Q: The target is a TFIIS central domain-containing protein from Cunninghamellaceae: MSDTIRQKSTELLQHALGENERLAREIEQAIFDLNPQTDDAAYKNAIRSHVFNLKDPSNPSLKEKVLAGTIDPLWFAEMDANAMASLDRRQSNEILRRSSLLDSLDTEQAKPMKRDLDDPDGYHD

The starting antibody Fv, numbered sequentially along each chain, is: VH: QVQLVQSGAELKKPGSSVKVSCKASGYDLTRLIINWVKQAPGQGLEWIGRILLGSGLTHYNQDFKDKATLTVDKSTNTAYMELSSLRSEDTAVYYCARSKLGSFLDWGQGTLVTVSS VL: DIQMTQSPSTLSASVGDRVTITCKASENINKSLSWYQQKPGKAPKLLIYGASTLHTGVPSRFSGSGSGTDFTLTISSLQPDDFATYYCGQGFLGPITFGQGTKVEVK

Predicted structure:
């Protein structure tokens, strides 16, 4: 994993967190530690998913709790898209609808749920 | 599959400290999140905190932040919990447990710590 | 902190009985609830996570249901091995918190 990629990841998180550099660095370090060092794709996907969910206007509770410290950096870093969506009814409903229609992965760029379609105990890390 | 083996029972005097170990074995141990849970005699379960085995990043229950210190030794895949300034109410079985998303999948066998004058 | 309240505290039952234990969270935890079984002198054992998903190796007579604040563990036909204390635990927000436990004992 290059230092340039990690610095960019920290900057994306920092921006999503309202320029809280310390919190962004802690979260990035936790995501890095939780993702296999031999799989840069897993790390990058986790960063994109976390940044997307922090910016999601339909799920303001997540960002509010992360900023307040109610969700600490390690807890937040461990969350996949399903866990982050569980704070918001909208994401739970979309997961249910996609499960009933799911027969193949779509090749289009999709919401983070498509990239992070893991259940808590089926975690692929 | 992961196995957690804890150190043996401890008998301590008030005011002393104790360090309980939790050795992890299995595959891919660097991503393990190890939690510590207290169970006083005849009582339920109380979460103390957790630590990422690979890096030592911690998160404490506020009720235990002045009582417990969590550390790791990566070279031996061992997590430690140190309890300071022991009092009689610290008498309990202490468990380590691996978690994912707040569910405790694997548990150590428990370590009885008895604080008695 | 999220408080978890179990009912009943103690339950007397016979082999073959249907056993129902409830757990109530003080605030919405979606489906972030687990059930654990503990026998005297032993560590707890995960039975159910995500409110309703059986952990690997758990017999199908165990089931869980609920979402939000109200959750239920059901044992459809109690077996001798099922006399134990049961705990619910929430993994929605830190600190992780548990119910006070439900002891299932021989009638």
């Amino acid at each position: 994993m290059s230092d340039t990629i990690r610095q960019k990841s920290t900057e994306l998180l920092q921006h999503a967190l309202g320029e809280n550099e310390r919190l962004a660095r802690e979260i990035e370090q936790a995501i890095f530690d939780l993702n296999p060092q031999t799989d840069d794709a897993a790390y990058k996907n986790a960063i994109r998913s976390h940044v997307f969910n922090l910016k999601d206007p339909s799920n303001p509770s997540l960002k509010e709790k992360v900023l307040a410290g109610t969700i600490d950096p390690l807890w937040f870093a461990e969350m996949d898209a399903n866990a982050m969506a569980s704070l918001d009814r909208r994401q739970s409903n979309e997961i249910l609808r996609r499960s009933s229609l799911l027969d193949s992965l779509d090749t289009e760029q999709a919401k983070p749920m498509k990239r992070d379609l893991d259940d808590p105990d089926g975690y692929h890390d | 599959q992961v196995q957690l083996v804890q150190s043996g029972a401890e008998l301590k005097k008030p005011g002393s400290s104790v360090k309980v170990s939790c050795k992890a074995s299995g595959y891919d141990l660097t991503r393990l999140i190890i939690n510590w849970v207290k169970q006083a005699p005849g009582q339920g379960l109380e979460w103390i905190g957790r630590i990422l085995l690979g890096s030592g990043l911690t998160h404490y229950n506020q009720d235990f932040k002045d009582k417990a210190t969590l550390t790791v030794d990566k070279s031996t895949n061992t997590a430690y919990m140190e309890l300071s300034s022991l009092r009689s109410e610290d008498t309990a079985v202490y468990y380590c447990a691996r978690s994912k998303l707040g569910s405790f999948l694997d548990w150590g066998q428990g370590t009885l710590v008895t604080v008695s004058s | 902190d999220i408080q978890m309240t179990q009912s009943p505290s103690t339950l007397s039952a016979s082999v073959g009985d249907r056993v129902t234990i409830t757990c109530k969270a003080s605030e919405n935890i979606n489906k972030s609830l687990s059930w654990y079984q503990q026998k005297p002198g032993k560590a707890p054992k995960l039975l159910i996570y995500g409110a309703s998903t059986l952990h690997t190796g758990v017999p199908s007579r165990f089931s869980g249901s609920g979402s939000g604040t109200d959750f239920t563990l059901t044992i459809s036909s109690l077996q001798p091995d099922d006399f134990a204390t049961y705990y619910c635990g929430q993994g929605f927000l830190g600190p992780i918190t548990f119910g006070q436990g439900t002891k299932v004992e021989v009638k």

A: All structures here are predicted, and the outcomes are computed from their interfaces rather than measured.

Q: What does heavy-chain D28L/R31D do?

A: It is expected to hurt badly. In CDR-H1, D28 has no steady partner, while R31 rests against target L34. The mutant cannot be placed reliably, perhaps because aspartate is too short to replace arginine's packing.

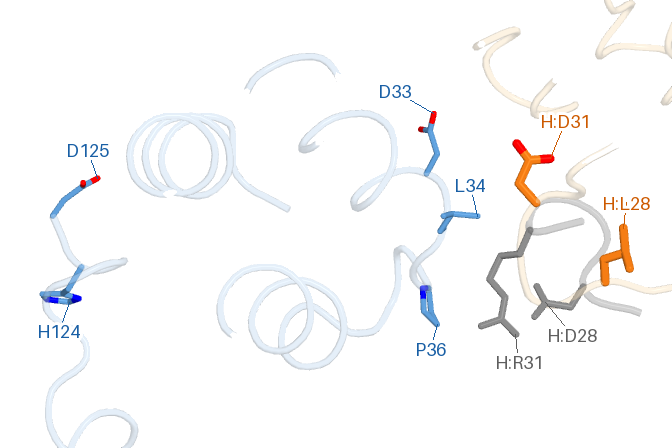
Heavy-chain D28L/R31D near target D33, L34 and P36, with old side chains gray, new ones orange and target residues blue. These views use one predicted model apiece and draw its polar contacts as dashes; the text counts only contacts that most of the models share.

Q: And heavy-chain I33Y/L105N with light-chain N30L/I96W?

A: That scores far below the template, still the starting design, and its binding position is uncertain. Originally, heavy-chain I33 meets target L74 and E78, light-chain I96 meets target W75, and light-chain N30 hydrogen-bonds to the target's S86 backbone. Heavy-chain L105 has no stable contact. Large rings may overfill the isoleucine sites.

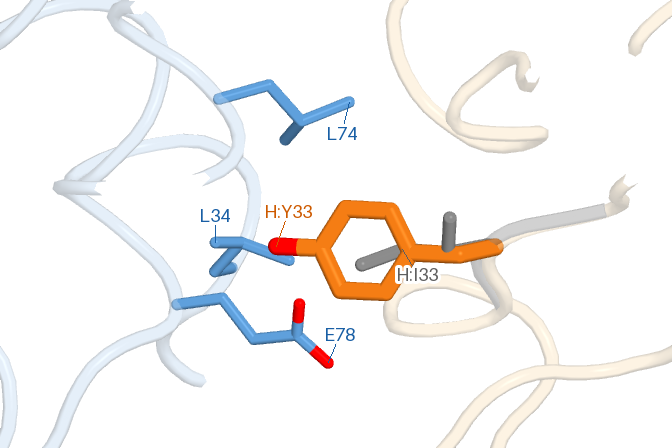
Heavy-chain I33Y, overlaid on the template's pose, beside target L34, L74 and E78.

Q: What about heavy-chain L52F with light-chain F92W?

A: The pair is expected to hurt greatly. Heavy-chain L52 in CDR-H2 lies against target D33 and L74, and light-chain F92 in CDR-L3 against target L87. Both replacements are hydrophobic, yet no dependable complex emerges, suggesting that size or shape matters.

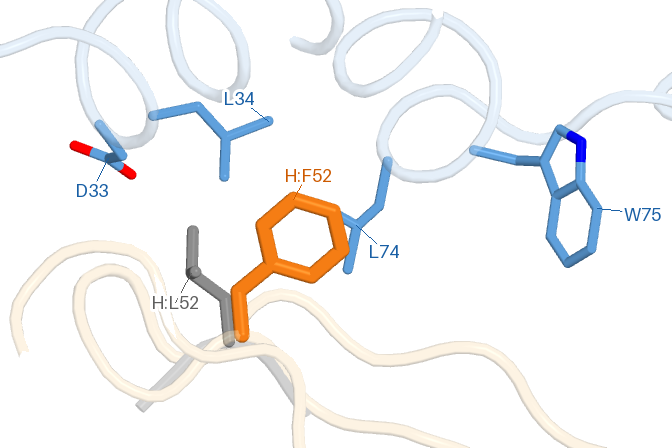
Heavy-chain L52F, overlaid on the template's pose, near target D33 and L74.

Q: How does heavy-chain I33F/L101Y with light-chain L93V/G94Y fare?

A: It scores far below the template, with no clear placement. In the template, heavy-chain L101 in CDR-H3 holds target E78 through packing and a backbone hydrogen bond. Light-chain L93 covers target T70 and I71, while its neighbor G94 grazes the surface. New rings, including another at heavy-chain 33, may crowd the interface.

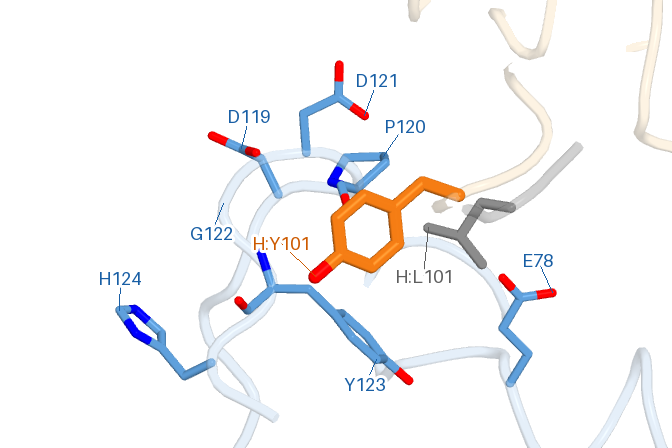
Heavy-chain L101Y, overlaid on the template's pose, near target E78 and Y123.

Q: What happens with heavy-chain R50E/S55K?

A: These CDR-H2 changes are expected to hurt severely. R50 forms a salt bridge with target D72 and leans on target W75, while S55 hydrogen-bonds to target D33. The new contacts are uncertain, but glutamate would plausibly repel D72.

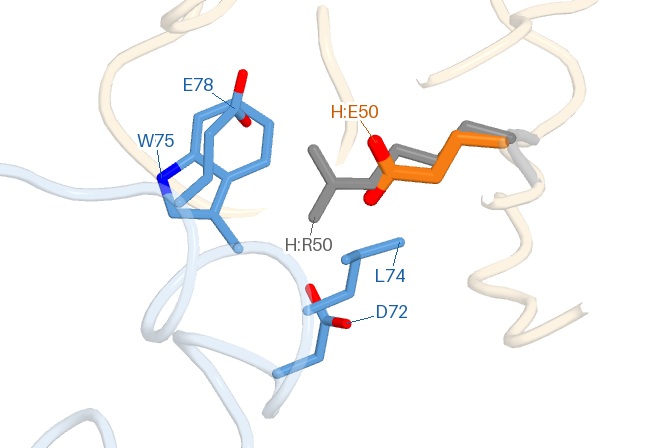
Heavy-chain R50E, overlaid on the template's pose, beside target D72 and W75.

Q: And heavy-chain L52G with light-chain G94I?

A: This mutant scores far below the template and finds no convincing pose. Glycine removes the side chain that meets target D33 and L74, while isoleucine adds bulk near target T70 and W75. Either could be responsible.

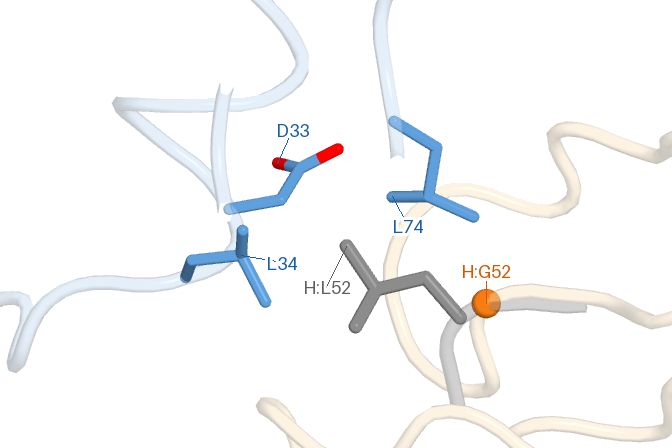
Heavy-chain L52G beside target D33, L34 and L74.

Q: What of heavy-chain L101T with light-chain N30R?

A: It is expected to hurt a great deal. Threonine alters the residue packed against target E78, and arginine may be too long to keep asparagine's bond to target S86. Without a reliable structure, the cause stays open.

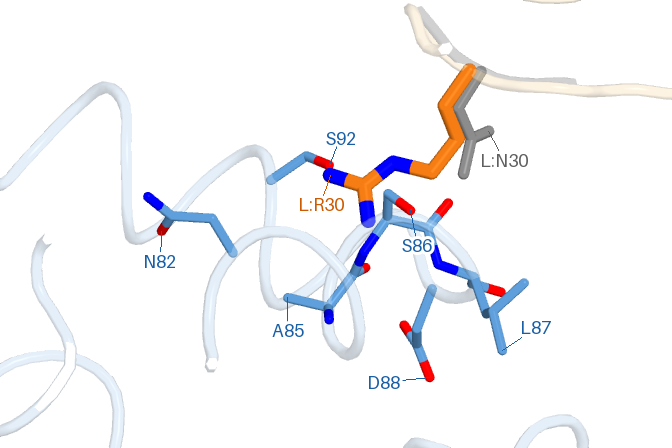
Light-chain N30R, overlaid on the template's pose, near target S86 and L87.

Q: How about heavy-chain T30Y/R31K?

A: It scores above the template and replaces it. Heavy-chain T30 only brushes target D33, whereas Y30 packs against target D33 and N35. Heavy-chain K31 keeps the positive charge and the contact with target L34. Tyrosine's broad ring probably adds useful surface at this helix end, though neither change is tested alone.

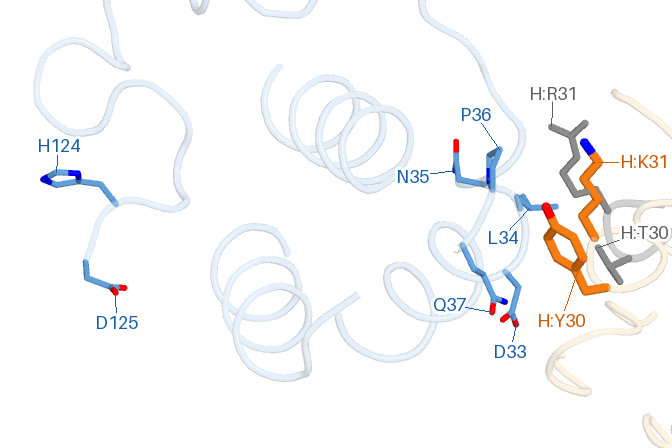
Heavy-chain T30Y/R31K beside target D33, L34 and N35.

Q: What does light-chain N30E/L93M do on that template?

A: It is expected to hurt, so the template stays. Light-chain E30 trades the bond to target S86 for a salt bridge with target R90, and methionine moves position 93's packing from target I71 to K65 and T70. Meanwhile, light-chain F92 loses its backbone hydrogen bond to target W75. The losses may outweigh the gains in this setting.

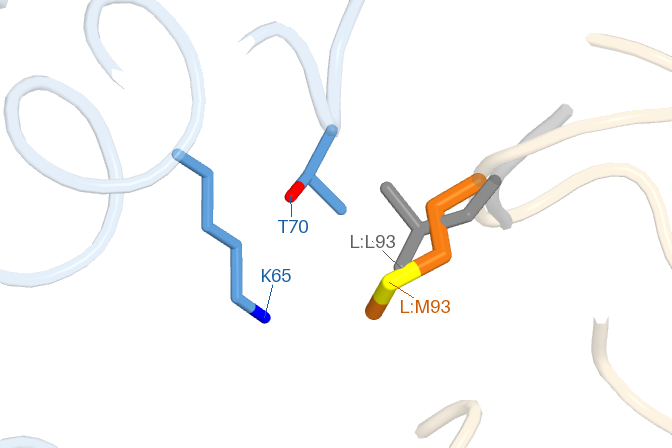
Light-chain L93M near target K65 and T70, with the template overlaid on the new pose.

Q: And heavy-chain S55T with light-chain F92Y?

A: That scores far below the template, and no trustworthy pose results. Heavy-chain S55 bonds to target D33, while light-chain F92 engages target W75 and L87. An extra methyl or hydroxyl might disturb the fit, but the contacts do not explain so large a drop.

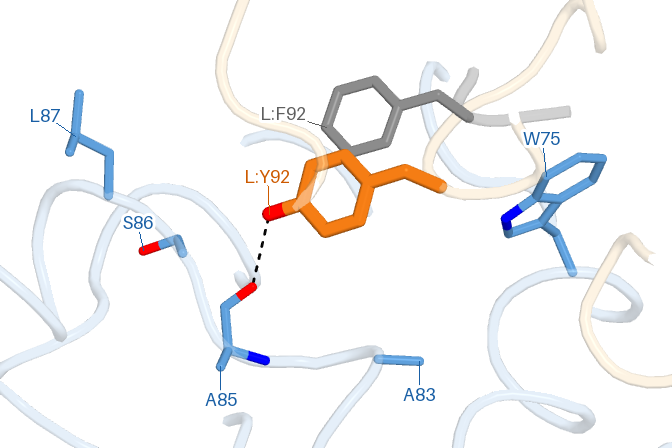
Light-chain F92Y near target W75 and L87.

Q: What about heavy-chain L101F with light-chain G91I?

A: Together they are expected to hurt badly. Heavy-chain L101 sits against target E78, and light-chain G91 just reaches target W75. The mutant's placement is unresolved; larger side chains may lack room along this helix.

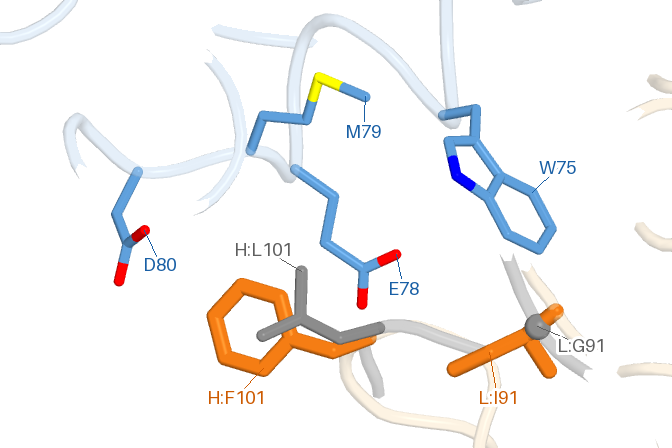
Heavy-chain L101F and light-chain G91I, overlaid on the template's pose, near target W75 and E78.

Q: How does heavy-chain I33M/R50F/G54H/G102W compare?

A: It scores far below the template, without a settled pose. Phenylalanine cannot keep the salt bridge to target D72, a likely cost. Methionine also reshapes the packing against target L74 and E78, and tryptophan replaces a glycine skimming target W75 and E78. Heavy-chain G54 has no steady contact to lose.

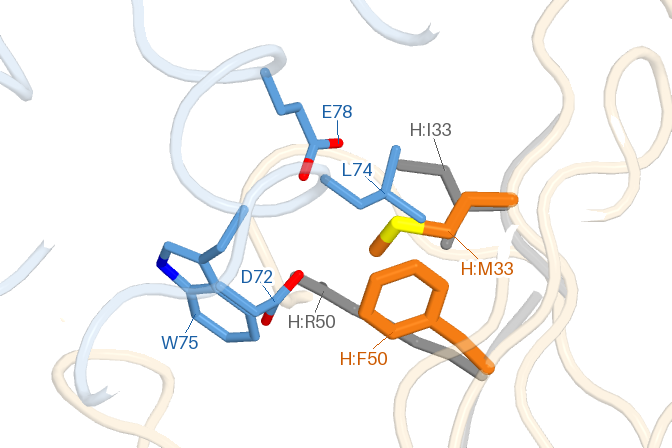
Heavy-chain I33M/R50F, overlaid on the template's pose, near target D72, L74 and E78.

Q: And light-chain S32F/L93M?

A: This pair is expected to help and becomes the template. In CDR-L1, S32 has no regular partner, but F32 lies against target W75 and A83. Light-chain M93 again reaches target K65 and T70. The pose shifts: light-chain G94 gains a backbone-to-backbone hydrogen bond with target T70, while heavy-chain R50 and light-chain I96 stop packing against W75. Since L93M also appears in a losing mutant, the new aromatic contact is the likelier contributor, though it is not isolated.

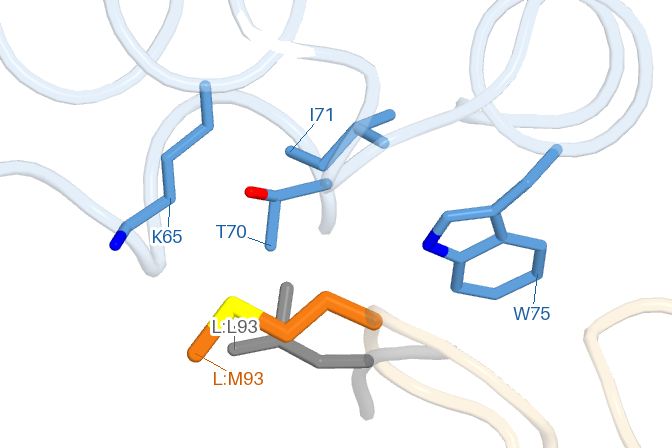
Light-chain L93M beside target K65, T70 and I71.

Q: What about heavy-chain L101S with light-chain N30E/F92Y/P95T?

A: It scores far above the template and is kept. Heavy-chain S101 retains the backbone bond to target E78 without leucine's packing. Light-chain E30 leaves target S86 to pack against target R90 and form a salt bridge with it. Light-chain Y92 gives up phenylalanine's contacts and only grazes target W75 and Q91, while light-chain 95 still has no steady partner.

As the pose shifts, light-chain M93 gains a backbone-to-backbone bond with target D72 and leaves target K65. Packing also lapses between heavy-chain I33 and target E78, and between light-chain F32 and target A83. The smaller serine may let the binder reseat, but N30E and F92Y both occur in losing mutants, so the benefit seems to depend on context.

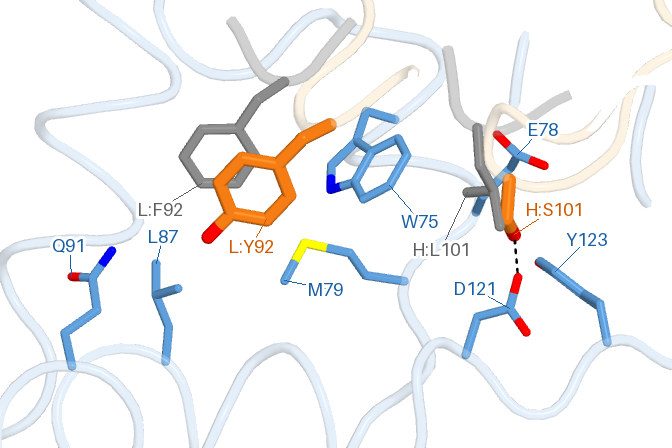
Heavy-chain L101S and light-chain F92Y near target W75, E78 and Q91.

Q: Which design is best overall?

A: That last mutant, which scores far above the start. It carries heavy-chain T30Y/R31K/L101S and light-chain N30E/S32F/F92Y/L93M/P95T: VH: QVQLVQSGAELKKPGSSVKVSCKASGYDLYKLIINWVKQAPGQGLEWIGRILLGSGLTHYNQDFKDKATLTVDKSTNTAYMELSSLRSEDTAVYYCARSKSGSFLDWGQGTLVTVSS VL: DIQMTQSPSTLSASVGDRVTITCKASENIEKFLSWYQQKPGKAPKLLIYGASTLHTGVPSRFSGSGSGTDFTLTISSLQPDDFATYYCGQGYMGTITFGQGTKVEVK

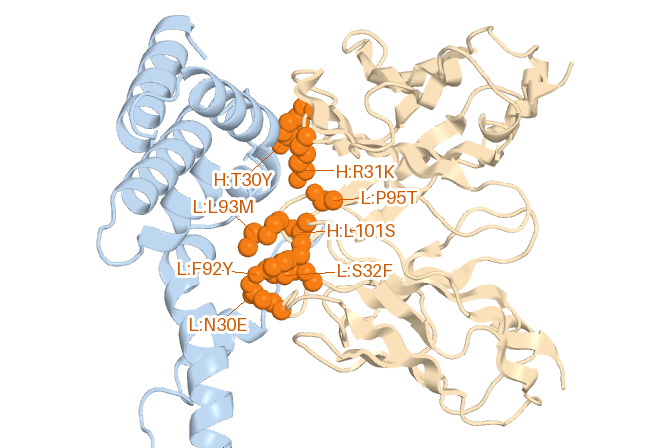
The whole final complex, with the target pale blue, the binder pale orange and side chains that differ from the start as orange spheres.

Q: What does this target want from a binder?

A: The predictions favor polar partners for its aspartates: heavy-chain R50 and H59 for target D72, and heavy-chain S55 for target D33. Medium aliphatic side chains, heavy-chain I33 and L52, cover target L74. A ring at heavy-chain 30 and a long basic residue at 31 suit target L34 through P36, while serine suffices for heavy-chain 101's backbone bond to target E78. The favored light-chain combination has F32 on target W75, M93 on target I71 and E30 paired with target R90.

The predictions disfavor removing heavy-chain R50, putting rings at heavy-chain 33, 52 or 101, stripping heavy-chain 52 to glycine, and enlarging the glycines near target W75. These cautions come from combined changes, so each alone remains an inference.